# Reading a minibinder interface on EspG

Our target was a bacterial EspG family protein of the ESAT-6 secretion system, possibly a single domain of it: MDVRLGDAERRVLALLGRRQVEWDARLAARVISRDGALGIFTAPPMDVLAFLALPAQVEEPLDVTVPMAALVAAAKESGDIAFASLPMTQAPFASGVSLAHLPPADGWQMPIPAVASDVLPAVDEAMAEFRARSAGLGPRGQQTVAEEIWSRTAWAGLPLRVLHAGYRLRFLSRDRMRIAAATNGPWRRLSTPRGQVFSYVAGIQAQLSLHAVS

Our starting design was a 92-residue minibinder: SKFTSENIKKVLSESKAVEKAKSAEEGIEIIKSILEKHFPLSKESKEYLENLYEEYKEKHENGDFDLDELREDLKNAAYFVLQNGIFEYLRR

Computed backbone of the complex, before any changes:
Amino acid sequence: MDVRLGDAERRVLALLGRRQVEWDARLAARVISRDGALGIFTAPPMDVLAFLALPAQVEEPLDVTVPMAALVAAAKESGDIAFASLPMTQAPFASGVSLAHLPPADGWQMPIPAVASDVLPAVDEAMAEFRARSAGLGPRGQQTVAEEIWSRTAWAGLPLRVLHAGYRLRFLSRDRMRIAAATNGPWRRLSTPRGQVFSYVAGIQAQLSLHAVS
Amino acid sequence: SKFTSENIKKVLSESKAVEKAKSAEEGIEIIKSILEKHFPLSKESKEYLENLYEEYKEKHENGDFDLDELREDLKNAAYFVLQNGIFEYLRR
């Protein structure tokens, strides 16, 4: 299960992976690779999935979950990554977003374009609101404020946490970077030139089922 | 398969040709030709490119056209299309 990356691809992988490991040292990465493509899904502690695609030389198709820290270390050491030598883990199931429940390929609708500099002010305002409202609160109070703020619907029907994650991952820049939003049932997707961010809105599937019955 | 490492690297290398573009029409045609030569374009990727063209057409009409901005947007378009295309390919 060998994958070869060029120097530029290794650098991008290491930077993005290191950034996320700083937030969660036990972060897992689900690596899907086929032909000349490598895709990396992560679930950073923002209740989103992040996706990065890179060109790669692939001997055999793979779909494995490994610690992101181990993947980053392997990429920094060599362009030849032997996944059989990495500690494999299982993608845990969770009621929110998880690496066990990846977004579908087909059925994405309502692509809505924007420029990143037009959507980022809402993220700035939310970060300032979080700082103001969470000052002096303990961890539980801070989490309640964060959940209220980041669950709000923002541009194009995306939860605000999707834009926040895009900013923190450096998928969004404050220049005129062009981006798009799309929906697929309970899924929301932010697409950027630097990667994608997904959310799963848990109540939508239940609402659709109840509505169809009634 | 069209999503080979060689084809992806060719798209990125050939996309430097957008540095020669002198108009939105020329630049969009360059990047579309490169991408379609190597990959099928998704609906979202096609709409991305069409929106970019319409925006620069409008900027030109309003006297706001900036060729360096166009060239940067076209290079980013190659990366946007690759992220979407690889996602769709790997998730099928």

The site lay largely across the target's strands. The binder's fourth helix covered a hydrophobic patch around target Phe41, Phe51 and Phe198 and a neighbouring surface around Pro193. Its third helix faced target Pro111 and Pro113, along with the positive charges of Arg176, Arg178 and Arg189.

All the structures and binding effects you will meet here were computed, not measured, and may be mistaken.

## The hydrophobic patch and the arginines

In the first mutant, Phe87Tyr with Leu90Met, predicted binding was weaker than in the starting design. The binder's Phe87 had nestled among target Phe41, Phe51, Pro103, Pro104, Gln196 and Phe198. Tyrosine kept the aromatic neighbours and hydrogen-bonded to the Pro103 backbone, but gave up the remaining packing. Met90, meanwhile, shifted away from target Ile32 toward Gly39. Either change could have disturbed a close fit.

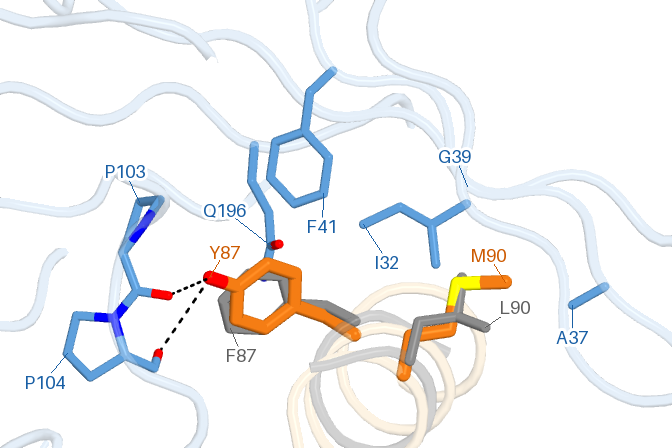
Phe87Tyr and Leu90Met near target Ile32, Phe41 and Pro103, with old side chains gray, new ones orange and target residues blue. In every panel, a dashed line is a polar contact in that particular model; some don't hold up in repeat predictions, and the text doesn't count them.

The short version for Glu47Val with Glu55Asp: better predicted binding. Val47 lay against both Pro111 and Pro113 of the target, where glutamate had reached only Pro111, and a small hydrocarbon suits those nonpolar rings. Asp55 kept the salt bridge to target Arg178 and added one to Arg176. The binder's Tyr48 also gained a hydrogen bond to the Arg178 backbone. Both changes were carried forward as the best design so far.

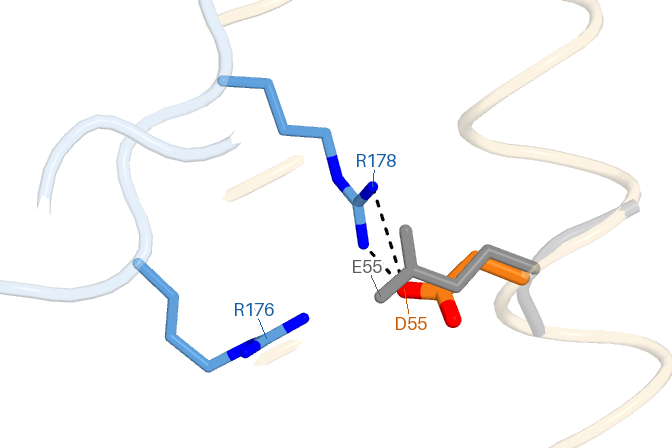
Glu55Asp beside target Arg176 and Arg178.

## The strand surface and the edges of the site

With Phe80Asn and Arg92Met, the binder's modelled hold was weaker than that of the best design so far. Phe80 had spread across target Ile179, Ala180, Ser191, Thr192 and Pro193, while the smaller, polar asparagine kept only Pro193. Binder residue 92 merely grazed the target in either form, so position 80 seemed the likelier cause.

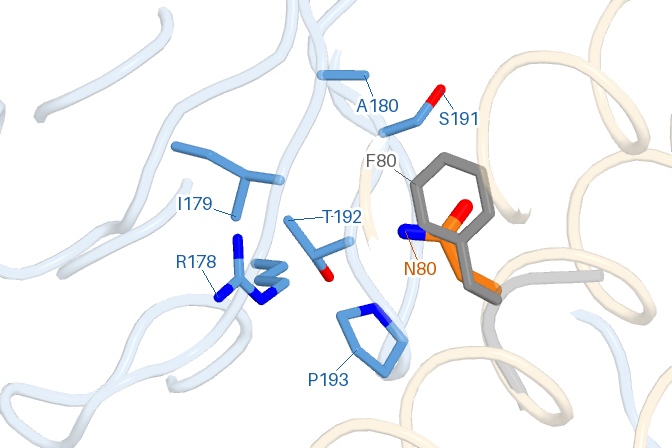
Phe80Asn with target Ile179, Ala180 and Ser191 to Pro193.

For Glu44Tyr with Phe87Trp, predicted affinity went down. Tyr44 lay along target Gln109 to Pro111, giving up glutamate's salt bridge to Arg189 and hydrogen bond to Ser191. Trp87 reached target Ile32, Leu102 and Ala105 and bonded to the backbone of Pro103 and Pro104, but left Gln196 and Phe198. The larger ring may have been unable to sit where phenylalanine had.

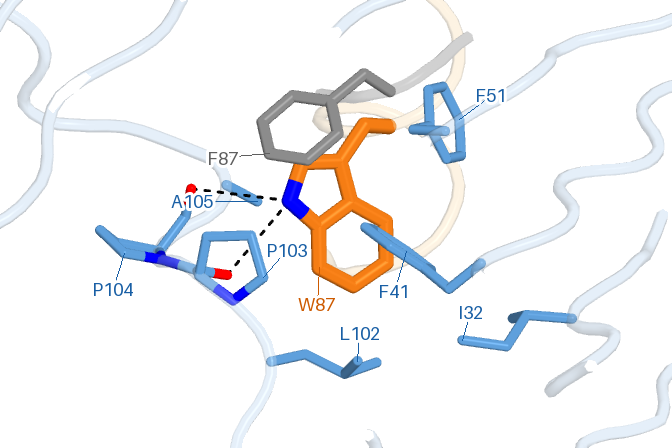
Phe87Trp among target Ile32, Phe41, Phe51 and Leu102 to Ala105.

Glu44Ser with Tyr89Phe left the computed hold about as it was, and neither change was kept. Ser44 replaced the salt bridge to target Arg189 with a hydrogen bond. Phe89 lost the hydrogen bond to target Asp35 but still rested against Arg34 and Asp35, and now Ala37 too. Apparently neither the charge at 44 nor the hydroxyl at 89 was essential.

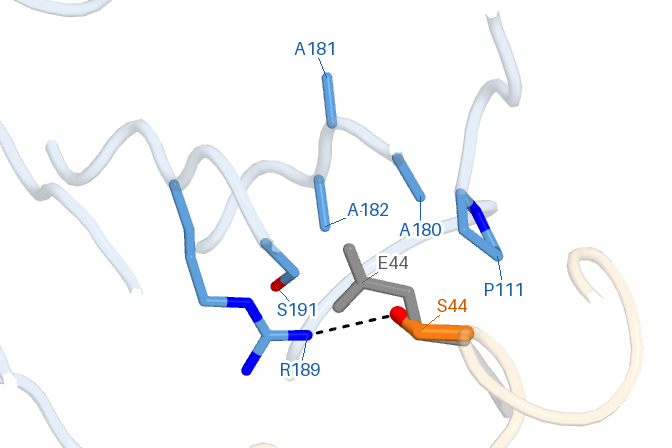
Glu44Ser near target Pro111, Arg189 and Ser191.

Carrying Tyr79Leu and Asn84Thr, the binder formed a predicted interaction that roughly matched the best design so far, which stayed in place. Leucine covered target Pro193 as tyrosine had, suggesting that this contact needed no aromatic ring. Binder residue 84 only brushed target Ser191 and Gln196, before and after.

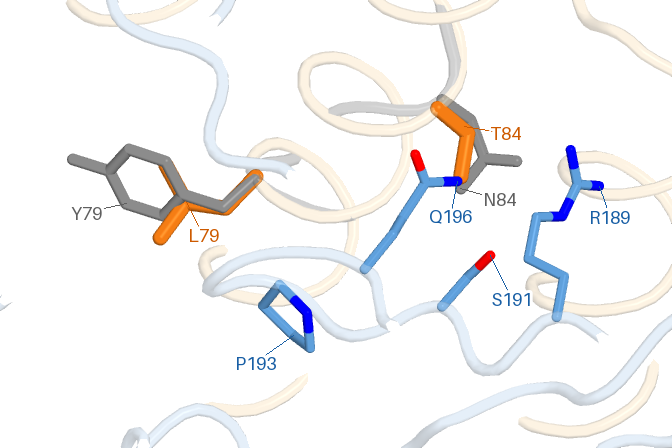
Tyr79Leu and Asn84Thr near target Ser191, Pro193 and Gln196.

## The end of the fourth helix

In the Glu44Lys and Phe87Lys mutant, the modelled bond with the target was far weaker. Lys44 traded glutamate's contacts, including the salt bridge to target Arg189, for a hydrogen bond to the Trp108 backbone. Lys87 lost target Phe41, Pro103 and Pro104 and brought its positive charge close to Arg189. A charge in a hydrophobic patch, with a like charge nearby, was probably costly.

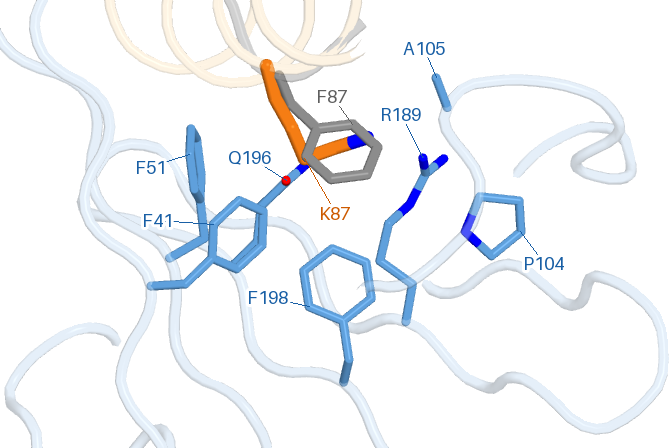
Phe87Lys near target Phe41, Phe51, Arg189 and Phe198.

The verdict on Leu90Ala with Arg91Glu: much worse predicted binding. Ala90 touched only target Arg34, where leucine had covered Ile32, Ser33 and Ala37. The binder's Arg91 had lain along target Phe41, Leu102 and Ala105 and hydrogen-bonded to the backbone of Leu102 and Pro103. Glutamate, shorter and unable to donate such bonds, scarcely reached Ala105. Together, the changes seemed to unfasten this end of the helix.

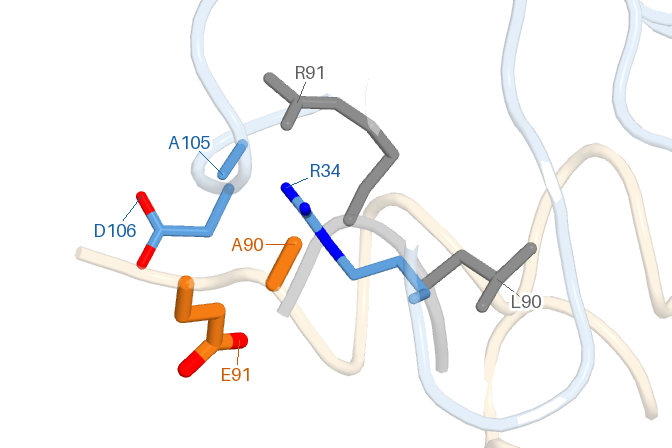
Leu90Ala and Arg91Glu near target Arg34, Ala105 and Asp106, with the old binder overlaid on the new pose.

## The amino terminus and the arginine side

With Phe3Tyr and His60Glu, the binder's predicted hold was stronger. Binder residue 3 kept its backbone hydrogen bond to target Gly36, and residue 60 made no lasting contact in either form. The binder's Ser1 gained a hydrogen bond to target Asp35, but the contacts did not really explain the improvement. Both changes stayed, making this the best design so far.

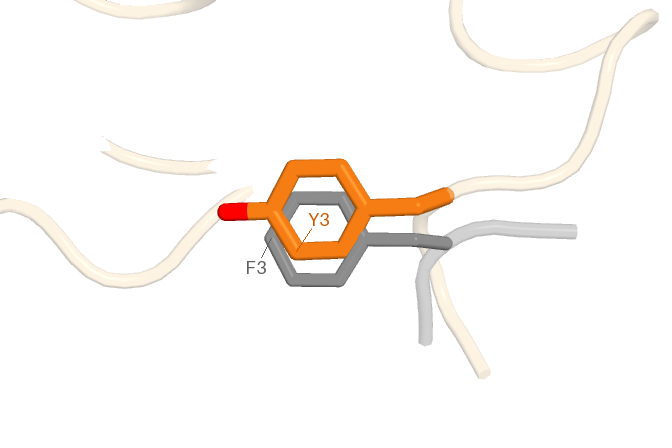
Phe3Tyr, with no target residue close enough to be drawn.

For Lys59Asn with Asp73Gly, computed affinity was essentially flat, and we moved on without them. Asn59 removed a positive charge from beside target Arg176, while Gly73 gave up a salt bridge and packing with Arg178. Relief and loss may have cancelled, or both exposed interactions may have mattered little.

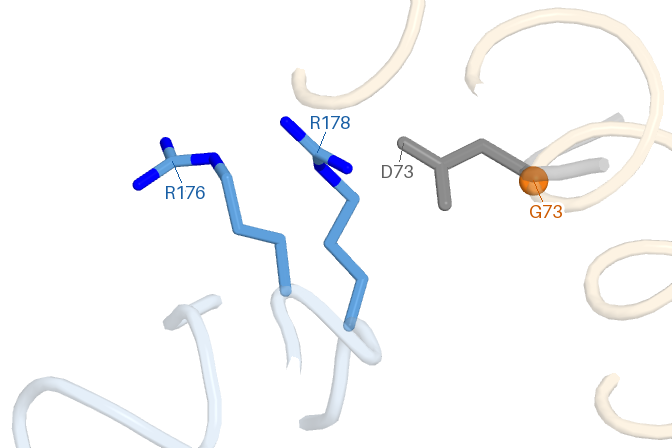
Asp73Gly near target Arg176 and Arg178.

Tyr48His with Asn84His left the modelled hold looser than in the best design so far. His48 still leaned on target Arg178 but lost tyrosine's hydrogen bond to its backbone and the packing against Ile179, perhaps for lack of reach. His84 gained a hydrogen bond to target Ser191, while the binder's Glu44 lost its own bond to that residue.

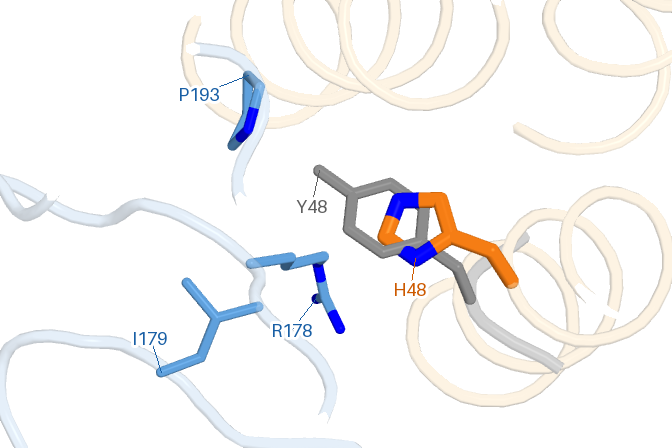
Tyr48His near target Arg178, Ile179 and Pro193.

## Along the face of the fourth helix

Carrying Phe80His and Ile86Ala, the binder formed a far weaker predicted interaction. His80 retained most of phenylalanine's neighbours, losing target Ala180, though it offered them a more polar ring. Ile86 had packed against target Ala37 and Ala53, whereas alanine only skimmed Phe51 and Ala53. Small target side chains leave room for the binder to fill, so a gap at 86 may have contributed.

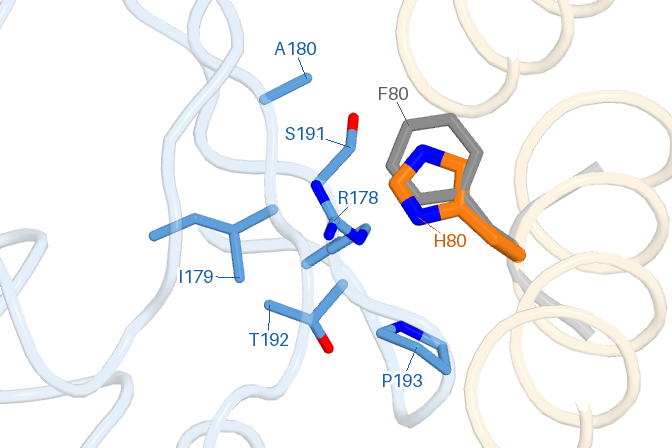
Phe80His with target Ile179, Ala180 and Ser191 to Pro193.

In the Gln83Met and Leu90Ile mutant, predicted binding was about as strong as in the best design so far, which we retained. Met83 exchanged a hydrogen bond to the target's Ala53 backbone for broader packing that included Phe51, Leu52, Arg194 and Gln196. Ile90 kept target Ile32 and swapped Ser33 and Ala37 for Gly39 and Phe51. These looked like even trades.

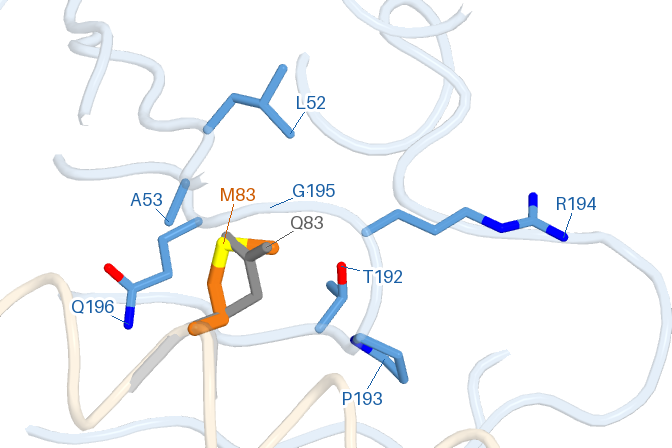
Gln83Met between target Leu52 and Ala53 and the stretch from Thr192 to Gln196.

The short version for Asn51Tyr with Phe80Asn: worse predicted binding. Tyr51 stayed on target Pro113 but lost asparagine's hydrogen bond to Arg178. Asn80 bonded to the Arg178 backbone, yet again packed only against target Pro193. Farther away, the binder's Tyr3 and Ile8 let go of target Gly36 and Pro55.

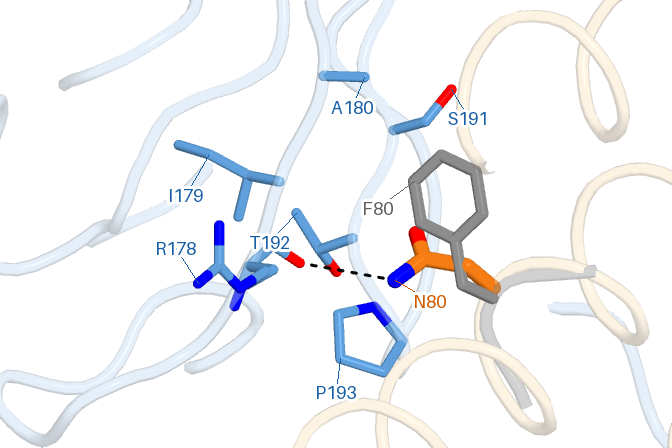
Phe80Asn near target Arg178, Ile179 and Pro193.

With Glu44Phe and Phe80Ser, the computed hold was about unchanged, so neither was adopted. Phe44 packed against target Pro111 and Ser191 without the Arg189 salt bridge, and Ser80 hardly reached the target. This should make us cautious about the asparagine mutants, because losing the ring at 80 did not always carry a net predicted cost. Phe44 may have compensated, but the contacts did not settle that.

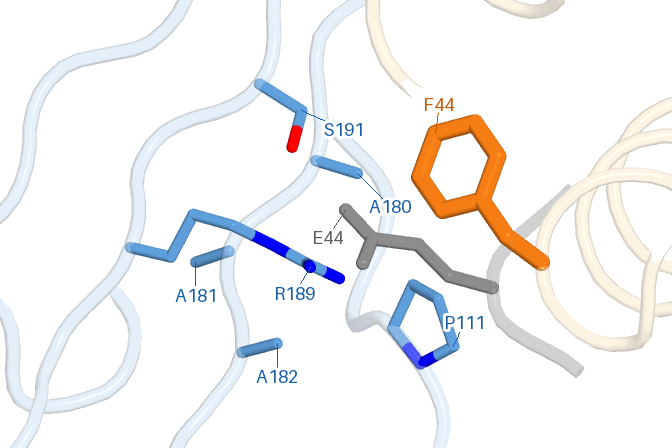
Glu44Phe near target Pro111, Arg189 and Ser191.

For Phe87Ile with Leu90Gln, predicted affinity fell sharply. Ile87 was hydrophobic, but of phenylalanine's target neighbours it kept only Phe51. Gln90 replaced leucine's packing with hydrogen bonds to the target backbone at Ile32, Arg34 and Ala37. Those bonds apparently could not make up for the nonpolar contact lost at the two positions.

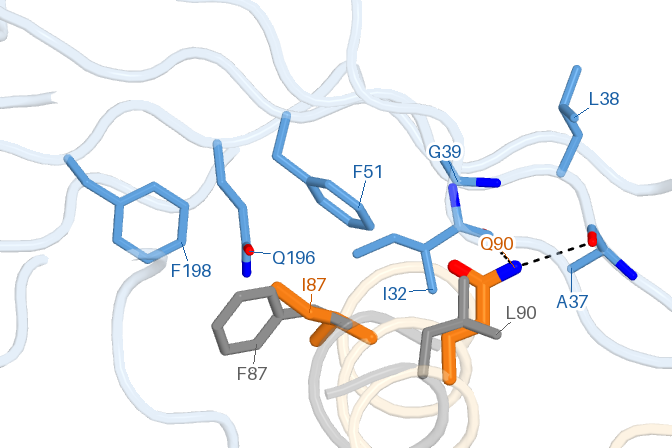
Phe87Ile and Leu90Gln near target Ile32, Ala37, Phe51 and Phe198.

## The whole interface

The best design overall carried Phe3Tyr, Glu47Val, Glu55Asp and His60Glu. It was predicted to bind far better than the starting design, with a confidently modelled interface: SKYTSENIKKVLSESKAVEKAKSAEEGIEIIKSILEKHFPLSKESKVYLENLYEDYKEKEENGDFDLDELREDLKNAAYFVLQNGIFEYLRR

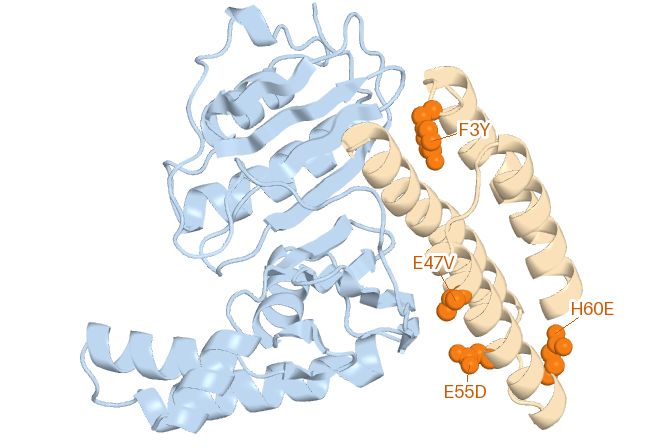
The final complex, with the target pale blue, the binder pale orange and the side chains that differ from the start as orange spheres.

So what did this target want? Remember that changes came in pairs, so each position's role was an inference. Above all, the predictions favored keeping the end of the binder's fourth helix closely packed: Phe87 in the aromatic patch, a bulky hydrophobe at 86, leucine or isoleucine at 90, and Arg91 reaching the target backbone at Leu102 and Pro103. Every mutant that replaced Phe87 fared worse, even with another ring. Phenylalanine was also the safer choice at binder position 80, although serine was tolerated alongside Phe44.

On the binder's third helix, the predictions favored valine at 47 against the target's prolines, Tyr48 bonded to the target's Arg178 backbone, and aspartate at 55 facing its arginines. Tyr3 and Glu60 helped as a pair, for unclear reasons. Binder positions 44, 59, 73, 79, 83, 84 and 89 each accepted a substitute in at least one mutant.

The predictions argued against putting charge into the hydrophobic patch, shrinking the side chains that filled it, or giving up their packing in exchange for hydrogen bonds.